Binder Design Against a Bacterial Roadblock/LAMTOR2 Domain Protein

The target is a bacterial Roadblock/LAMTOR2 domain-containing protein.

Target sequence: MTFSELVQKLQKDYGLEAALVVTTDGLVVDAATASGTEIDAEAIAANAVSGLLMLEALGQEFASTPRQAIIEFDRHLVLVAPLDQDTALVLVAAGSANLGRLRLAVRRLGTLTSEATPSVSA

Starting minibinder: DKVKIEIFEGYRIVARAIEIDGQLHVRMRIYDPDGRFKAKKLYKDAGINRKSLKRMGLSDEEAERVLEKLKPRVLKRVIRLGKRVVRQLLKQ

All structures and binding outcomes here come from a prediction model, not from measurement.

What does K41Y + Q88S do to the starting design? Binder K41, on strand 4, forms a salt bridge with target D30, hydrogen-bonds to V29 and S119, and packs against V29 and P118. Binder Q88, on helix 2, only grazes target T117.

Result: The variant is far less likely to bind, by the model, and has no reliable placement. Tyrosine cannot replace lysine's positive charge, a plausible cause, though the swaps are not separated.

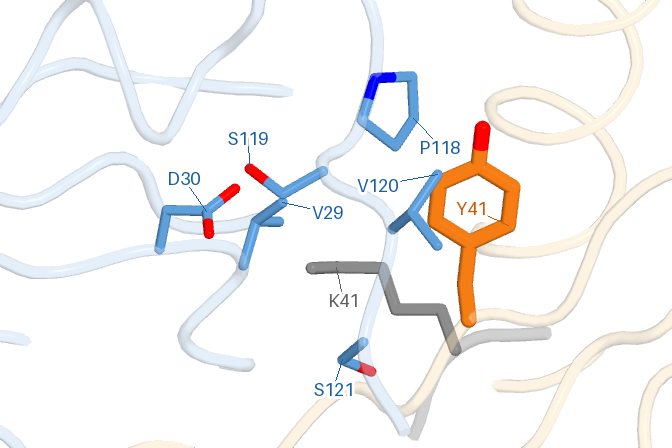
K41Y beside target V29, D30 and S119, with the old side chain gray, the new one orange and target residues blue. The close-ups each come from a single predicted structure, whose polar contacts are dashed; the description keeps to bonds found in a majority of the models.

How does R73K + R77K + R80H fare on helix 2? Binder R73 brushes target D25. Binder R77 forms salt bridges with target D25 and D86, hydrogen-bonds to T24 and lies against T23, while binder R80 also pairs with target D86.

Result: The swaps are predicted to destabilize the complex greatly, leaving no dependable pose. Lysine offers fewer hydrogen-bond donors than arginine and histidine is mostly neutral, so together they may loosen the hold on this acidic patch.

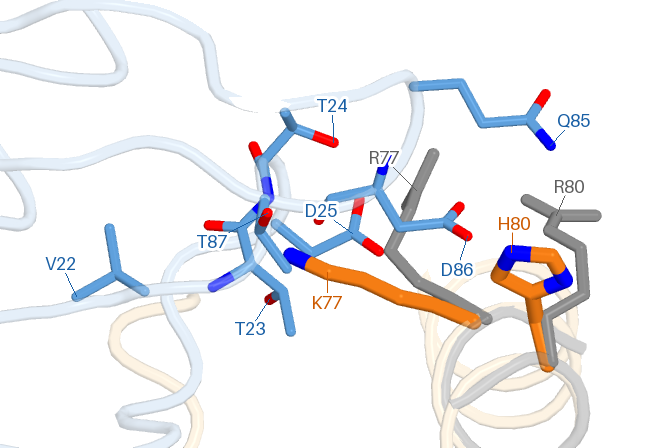
R77K and R80H, overlaid on the earlier pose, near target T23, D25 and D86.

What follows from K41E + R77D? Binder K41 pairs with target D30, and binder R77 with target D25 and D86.

Result: This is a far poorer predicted binder, which the model cannot place with confidence. Both swaps would put negative charge beside target aspartates, so repulsion is a likely reason.

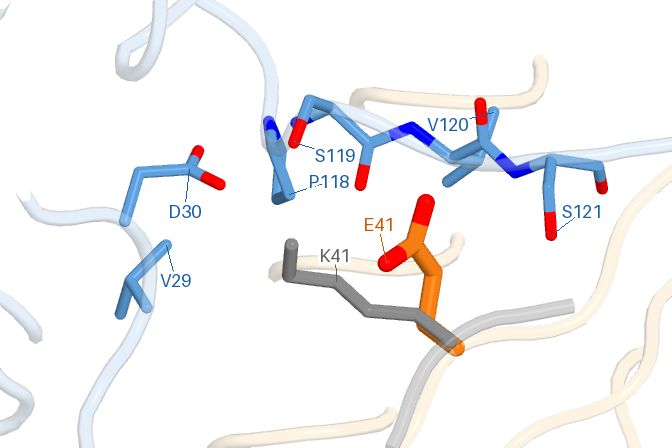
K41E, overlaid on the earlier pose, near target V29, D30 and S119.

What about K40Q + Y43F on strand 4? Binder K40 makes a backbone hydrogen bond with target S121, and binder Y43 rests on target L27, V29 and P118.

Result: The variant is expected to be a stronger binder and becomes the working design. Both positions keep their contacts. Phenylalanine may suit the nonpolar patch because it has no hydroxyl to bury, but either swap could be responsible.

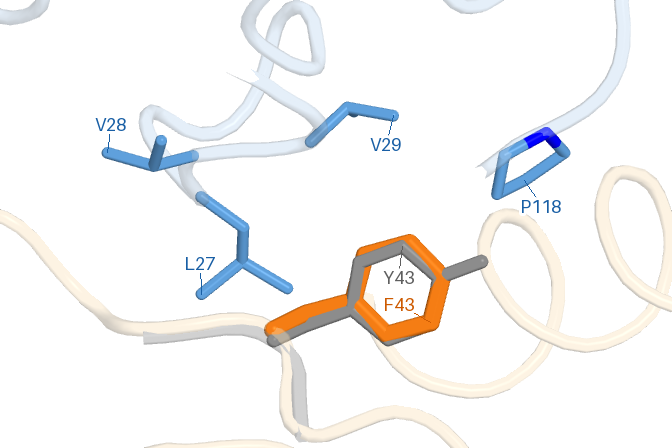
Y43F with target L27, V29 and P118.

How does the working design respond to K38E + K41G? Binder K38 lightly touches target S121 and A122, while binder K41 bonds to target V29, D30 and S119.

Result: Binding becomes much less likely, by the model. Binder E38 stays peripheral, and G41 merely skims target S119 and V120. Binder L81 gains contact with target V29, but this probably cannot offset losing the lysine's salt bridge and hydrogen bonds.

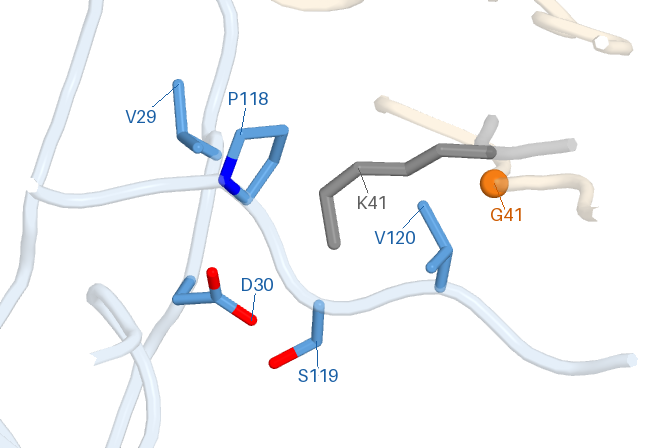
K41G with target V29, D30 and S119.

What happens with D45S + V74H? Binder D45, in a loop, grazes target G26 and L27. Binder V74, on helix 2, packs against target D25.

Result: The pair is predicted to stabilize the complex and joins the working design. Binder H74 hydrogen-bonds to target D25 and packs on both D25 and L27, and binder R84 gains a bond to the target S114 backbone. Histidine plausibly serves polar and nonpolar neighbours at once. Binder S45 still makes little contact, though removing a negative charge near an acidic surface may also help.

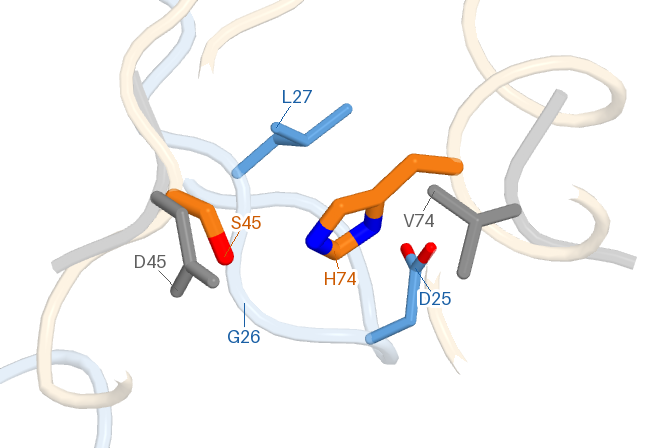
V74H and D45S with target D25, G26 and L27.

What is the effect of F37M + L81Y? Binder F37, in a loop, lies against target A122, and binder L81, on helix 2, against target P118.

Result: The variant is a poorer predicted binder. Binder Y81 reaches further, adding target F3, T23 and V29 and a hydrogen bond to T87, while M37 nearly loses target A122. Binder K41 stops packing on target V29, and binder R84 loses a bond to target T113. The larger ring may crowd its neighbours.

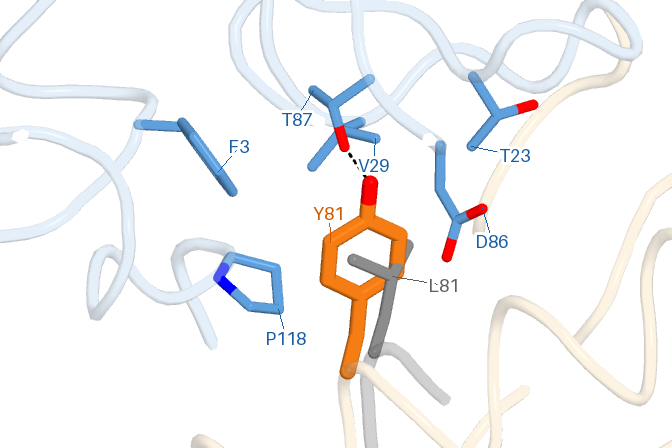
L81Y with target F3, T23, V29, T87 and P118.

Where does Q40K + A46V lead? Binder Q40 and A46 make backbone hydrogen bonds with target S121 and G26, respectively, and binder A46 also touches target E42.

Result: Predicted binding is essentially unchanged, and the working design stays. Both backbone bonds persist, and binder V46 adds packing on target V28 and A46 without evident benefit. These positions may tolerate swaps because their main bonds use no side chain.

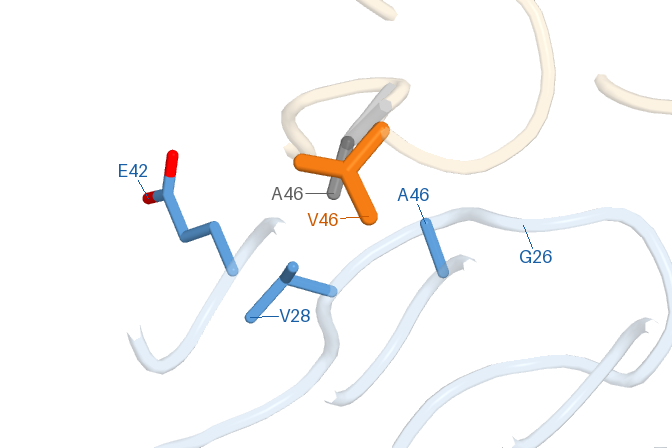
A46V with target G26, V28, E42 and A46.

How does F43Y + L81F compare? Binder F43 covers target L27, V29 and P118, and binder L81 shares that proline.

Result: A weaker binder is expected. Binder Y43 keeps the same partners, and F81 adds target F3, V29 and T87. Binder K41 again loses its packing on target V29, and binder R84 loses bonds to target T113 and S114. This echoes the crowding suspected with tyrosine at 81, although the restored hydroxyl at 43 may contribute.

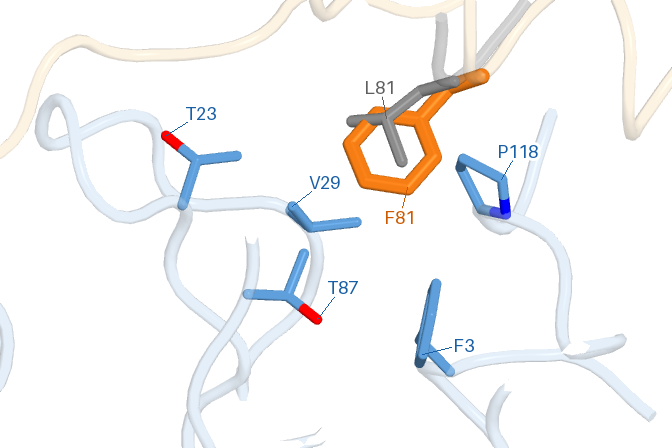
L81F with target F3, V29, T87 and P118.

What does F37L + A39Y + L70M do? Binder F37 and A39 pack on target A122 and V120, respectively, and binder L70 just reaches target D25.

Result: These swaps are predicted to destabilize the complex severely. Binder Y39 packs along target P118 to V120 and bonds to that backbone, but binder V85 loses target V120 and binder L37 has no lasting contact. Binder M70 remains marginal. A bulky residue at 39 may displace the target's C-terminal tail.

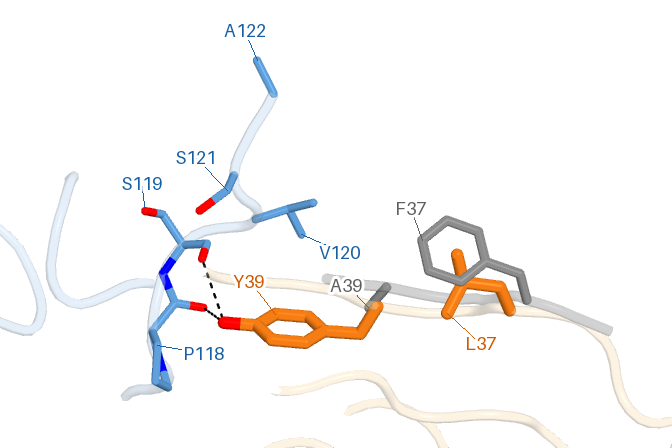
A39Y and F37L with the target segment from P118 to A122.

What comes of K38I + S45I + R77N? Binder K38 skims target S121 and A122, and binder S45 skims target G26 and L27. Binder R77 bridges target D25 and D86 and packs on T23.

Result: By the model, the variant is less likely to bind. Binder N77 hydrogen-bonds to target D25 but gives up the salt bridges and packing. Binder I38 stays peripheral, while I45 settles on target L27 and binder H74 loses that contact. Either the reduced packing at 77 or competition for the leucine could matter.

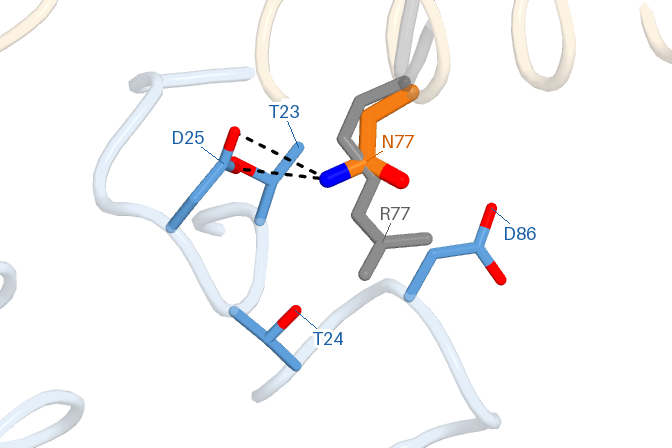
R77N with target T23, D25 and D86.

How does K41L + R73M + Q88L turn out? Binder K41 bonds to target V29, D30 and S119, whereas binder R73 and Q88 only brush target D25 and T117, respectively.

Result: The variant is expected to be a much weaker binder, with no trustworthy pose. Leucine can mimic lysine's hydrocarbon stem but not its charged tip, making position 41 the main suspect.

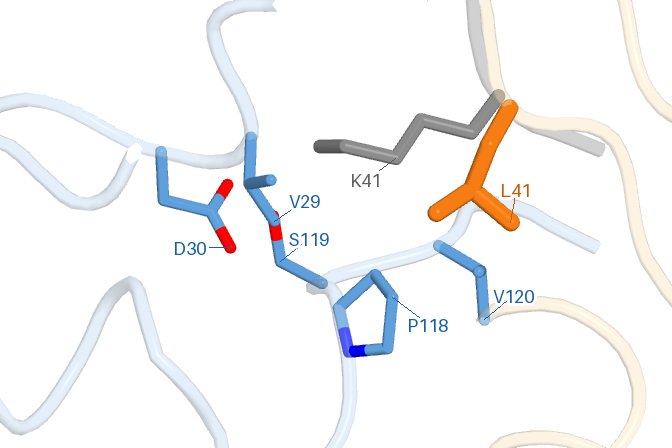
K41L, overlaid on the earlier pose, near target V29, D30 and S119.

What about K41Q + L81Y? Binder K41 pairs with target D30 and bonds to V29 and S119, and both it and binder L81 touch target P118.

Result: This is a much poorer predicted binder. Binder Q41 keeps only the hydrogen bond to the target V29 backbone. Binder Y81 spreads over target F3, V29 and P118, while binder F43 loses the proline. A polar but uncharged residue seems insufficient at 41, though the tyrosine may share the blame.

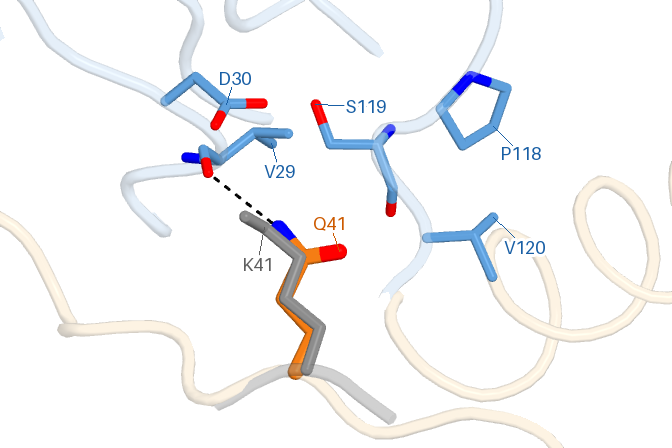
K41Q with target V29, D30 and S119.

What follows from H74Y + L81N? Binder H74 hydrogen-bonds to target D25 and packs on D25 and L27, and binder L81 rests on target P118.

Result: A large destabilization of the complex is predicted. Binder Y74 packs along target D25 to L27 and bonds to the D25 backbone, but loses histidine's side-chain pairing with that aspartate. Binder N81 still touches target P118, placing a polar amide against a nonpolar ring. Either change could be costly.

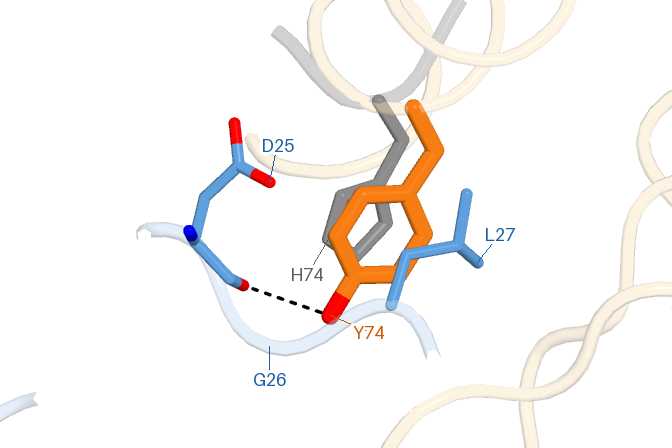
H74Y with target D25, G26 and L27.

What is the effect of I18R + R73K + R77T? Binder I18, on strand 2, has no persistent target contact, and binder R73 grazes target D25. Binder R77 forms salt bridges with target D25 and D86 and packs on T23.

Result: The variant is more likely to bind, by the model, and becomes the working design. Binder T77 packs on target T23 and D25 and hydrogen-bonds to D25, while R18 and K73 make no new contacts. Unlike asparagine, threonine may fit closely enough to offset the lost salt bridges, although no swap is tested alone.

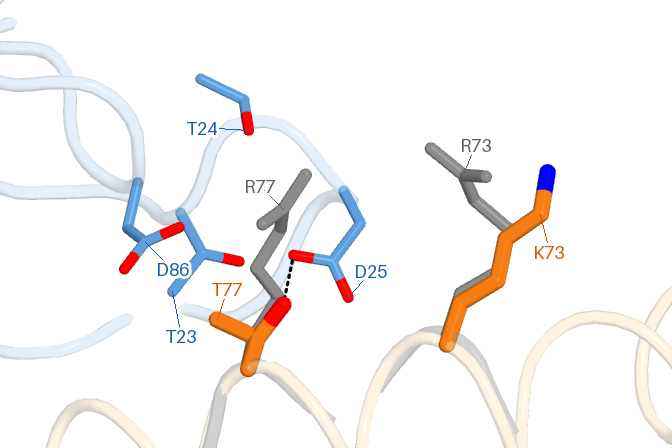
R77T and R73K with target T23, D25 and D86.

How does K38R + L70G fare? Binder K38 lightly touches target S121 and A122, and binder L70 grazes target D25.

Result: The variant is expected to be a weaker binder. Binder R38 stays peripheral, G70 loses contact, and binder K73 now packs on target D25. These small shifts do not explain the outcome, but glycine may weaken helix 2.

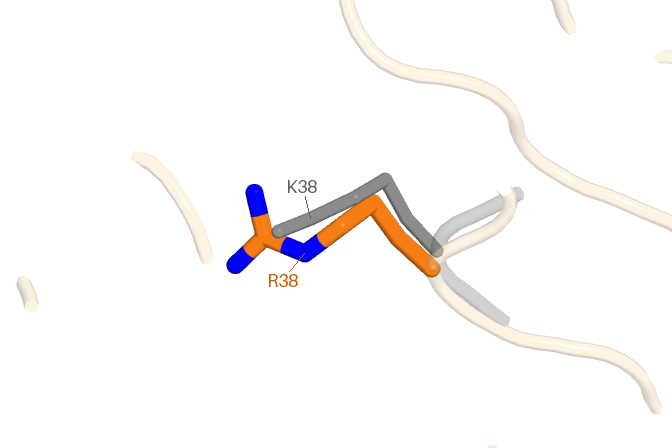
K38R, with no target residue near enough to be drawn.

The best design carries I18R + K40Q + Y43F + D45S + R73K + V74H + R77T. It is a far better predicted binder than the start, with a confidently modelled interface.

Final sequence: DKVKIEIFEGYRIVARAREIDGQLHVRMRIYDPDGRFKAQKLFKSAGINRKSLKRMGLSDEEAERVLEKLKPKHLKTVIRLGKRVVRQLLKQ

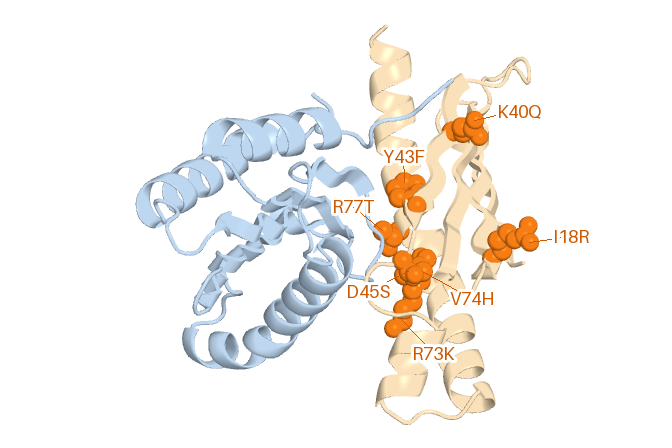
The final complex, with the target pale blue, the binder pale orange and side chains that differ from the start as orange spheres.

The predictions favor a binder whose strand 4 and adjoining loop make backbone bonds to target S121, V28 and G26, with lysine at 41 reaching target D30, V29 and S119. Every variant replacing that lysine fares far worse, though always alongside other swaps. On the nonpolar surface of target L27, V29, P118, V120 and A122, they favor phenylalanine at binder 37 and 43, alanine at 39, leucine at 81 and valine at 85.

Around target D25, the preferred design uses histidine at binder 74 and threonine at 77, which combine hydrogen bonding with packing. It retains binder R80, R84 and K91 opposite target D86, D84 and E115. The predictions argue against acidic residues facing these carboxylates, aromatic rings at binder 39 or 81, a polar residue at 81 and, tentatively, glycine at 70. Added contacts appear to be of little use when they disturb existing ones.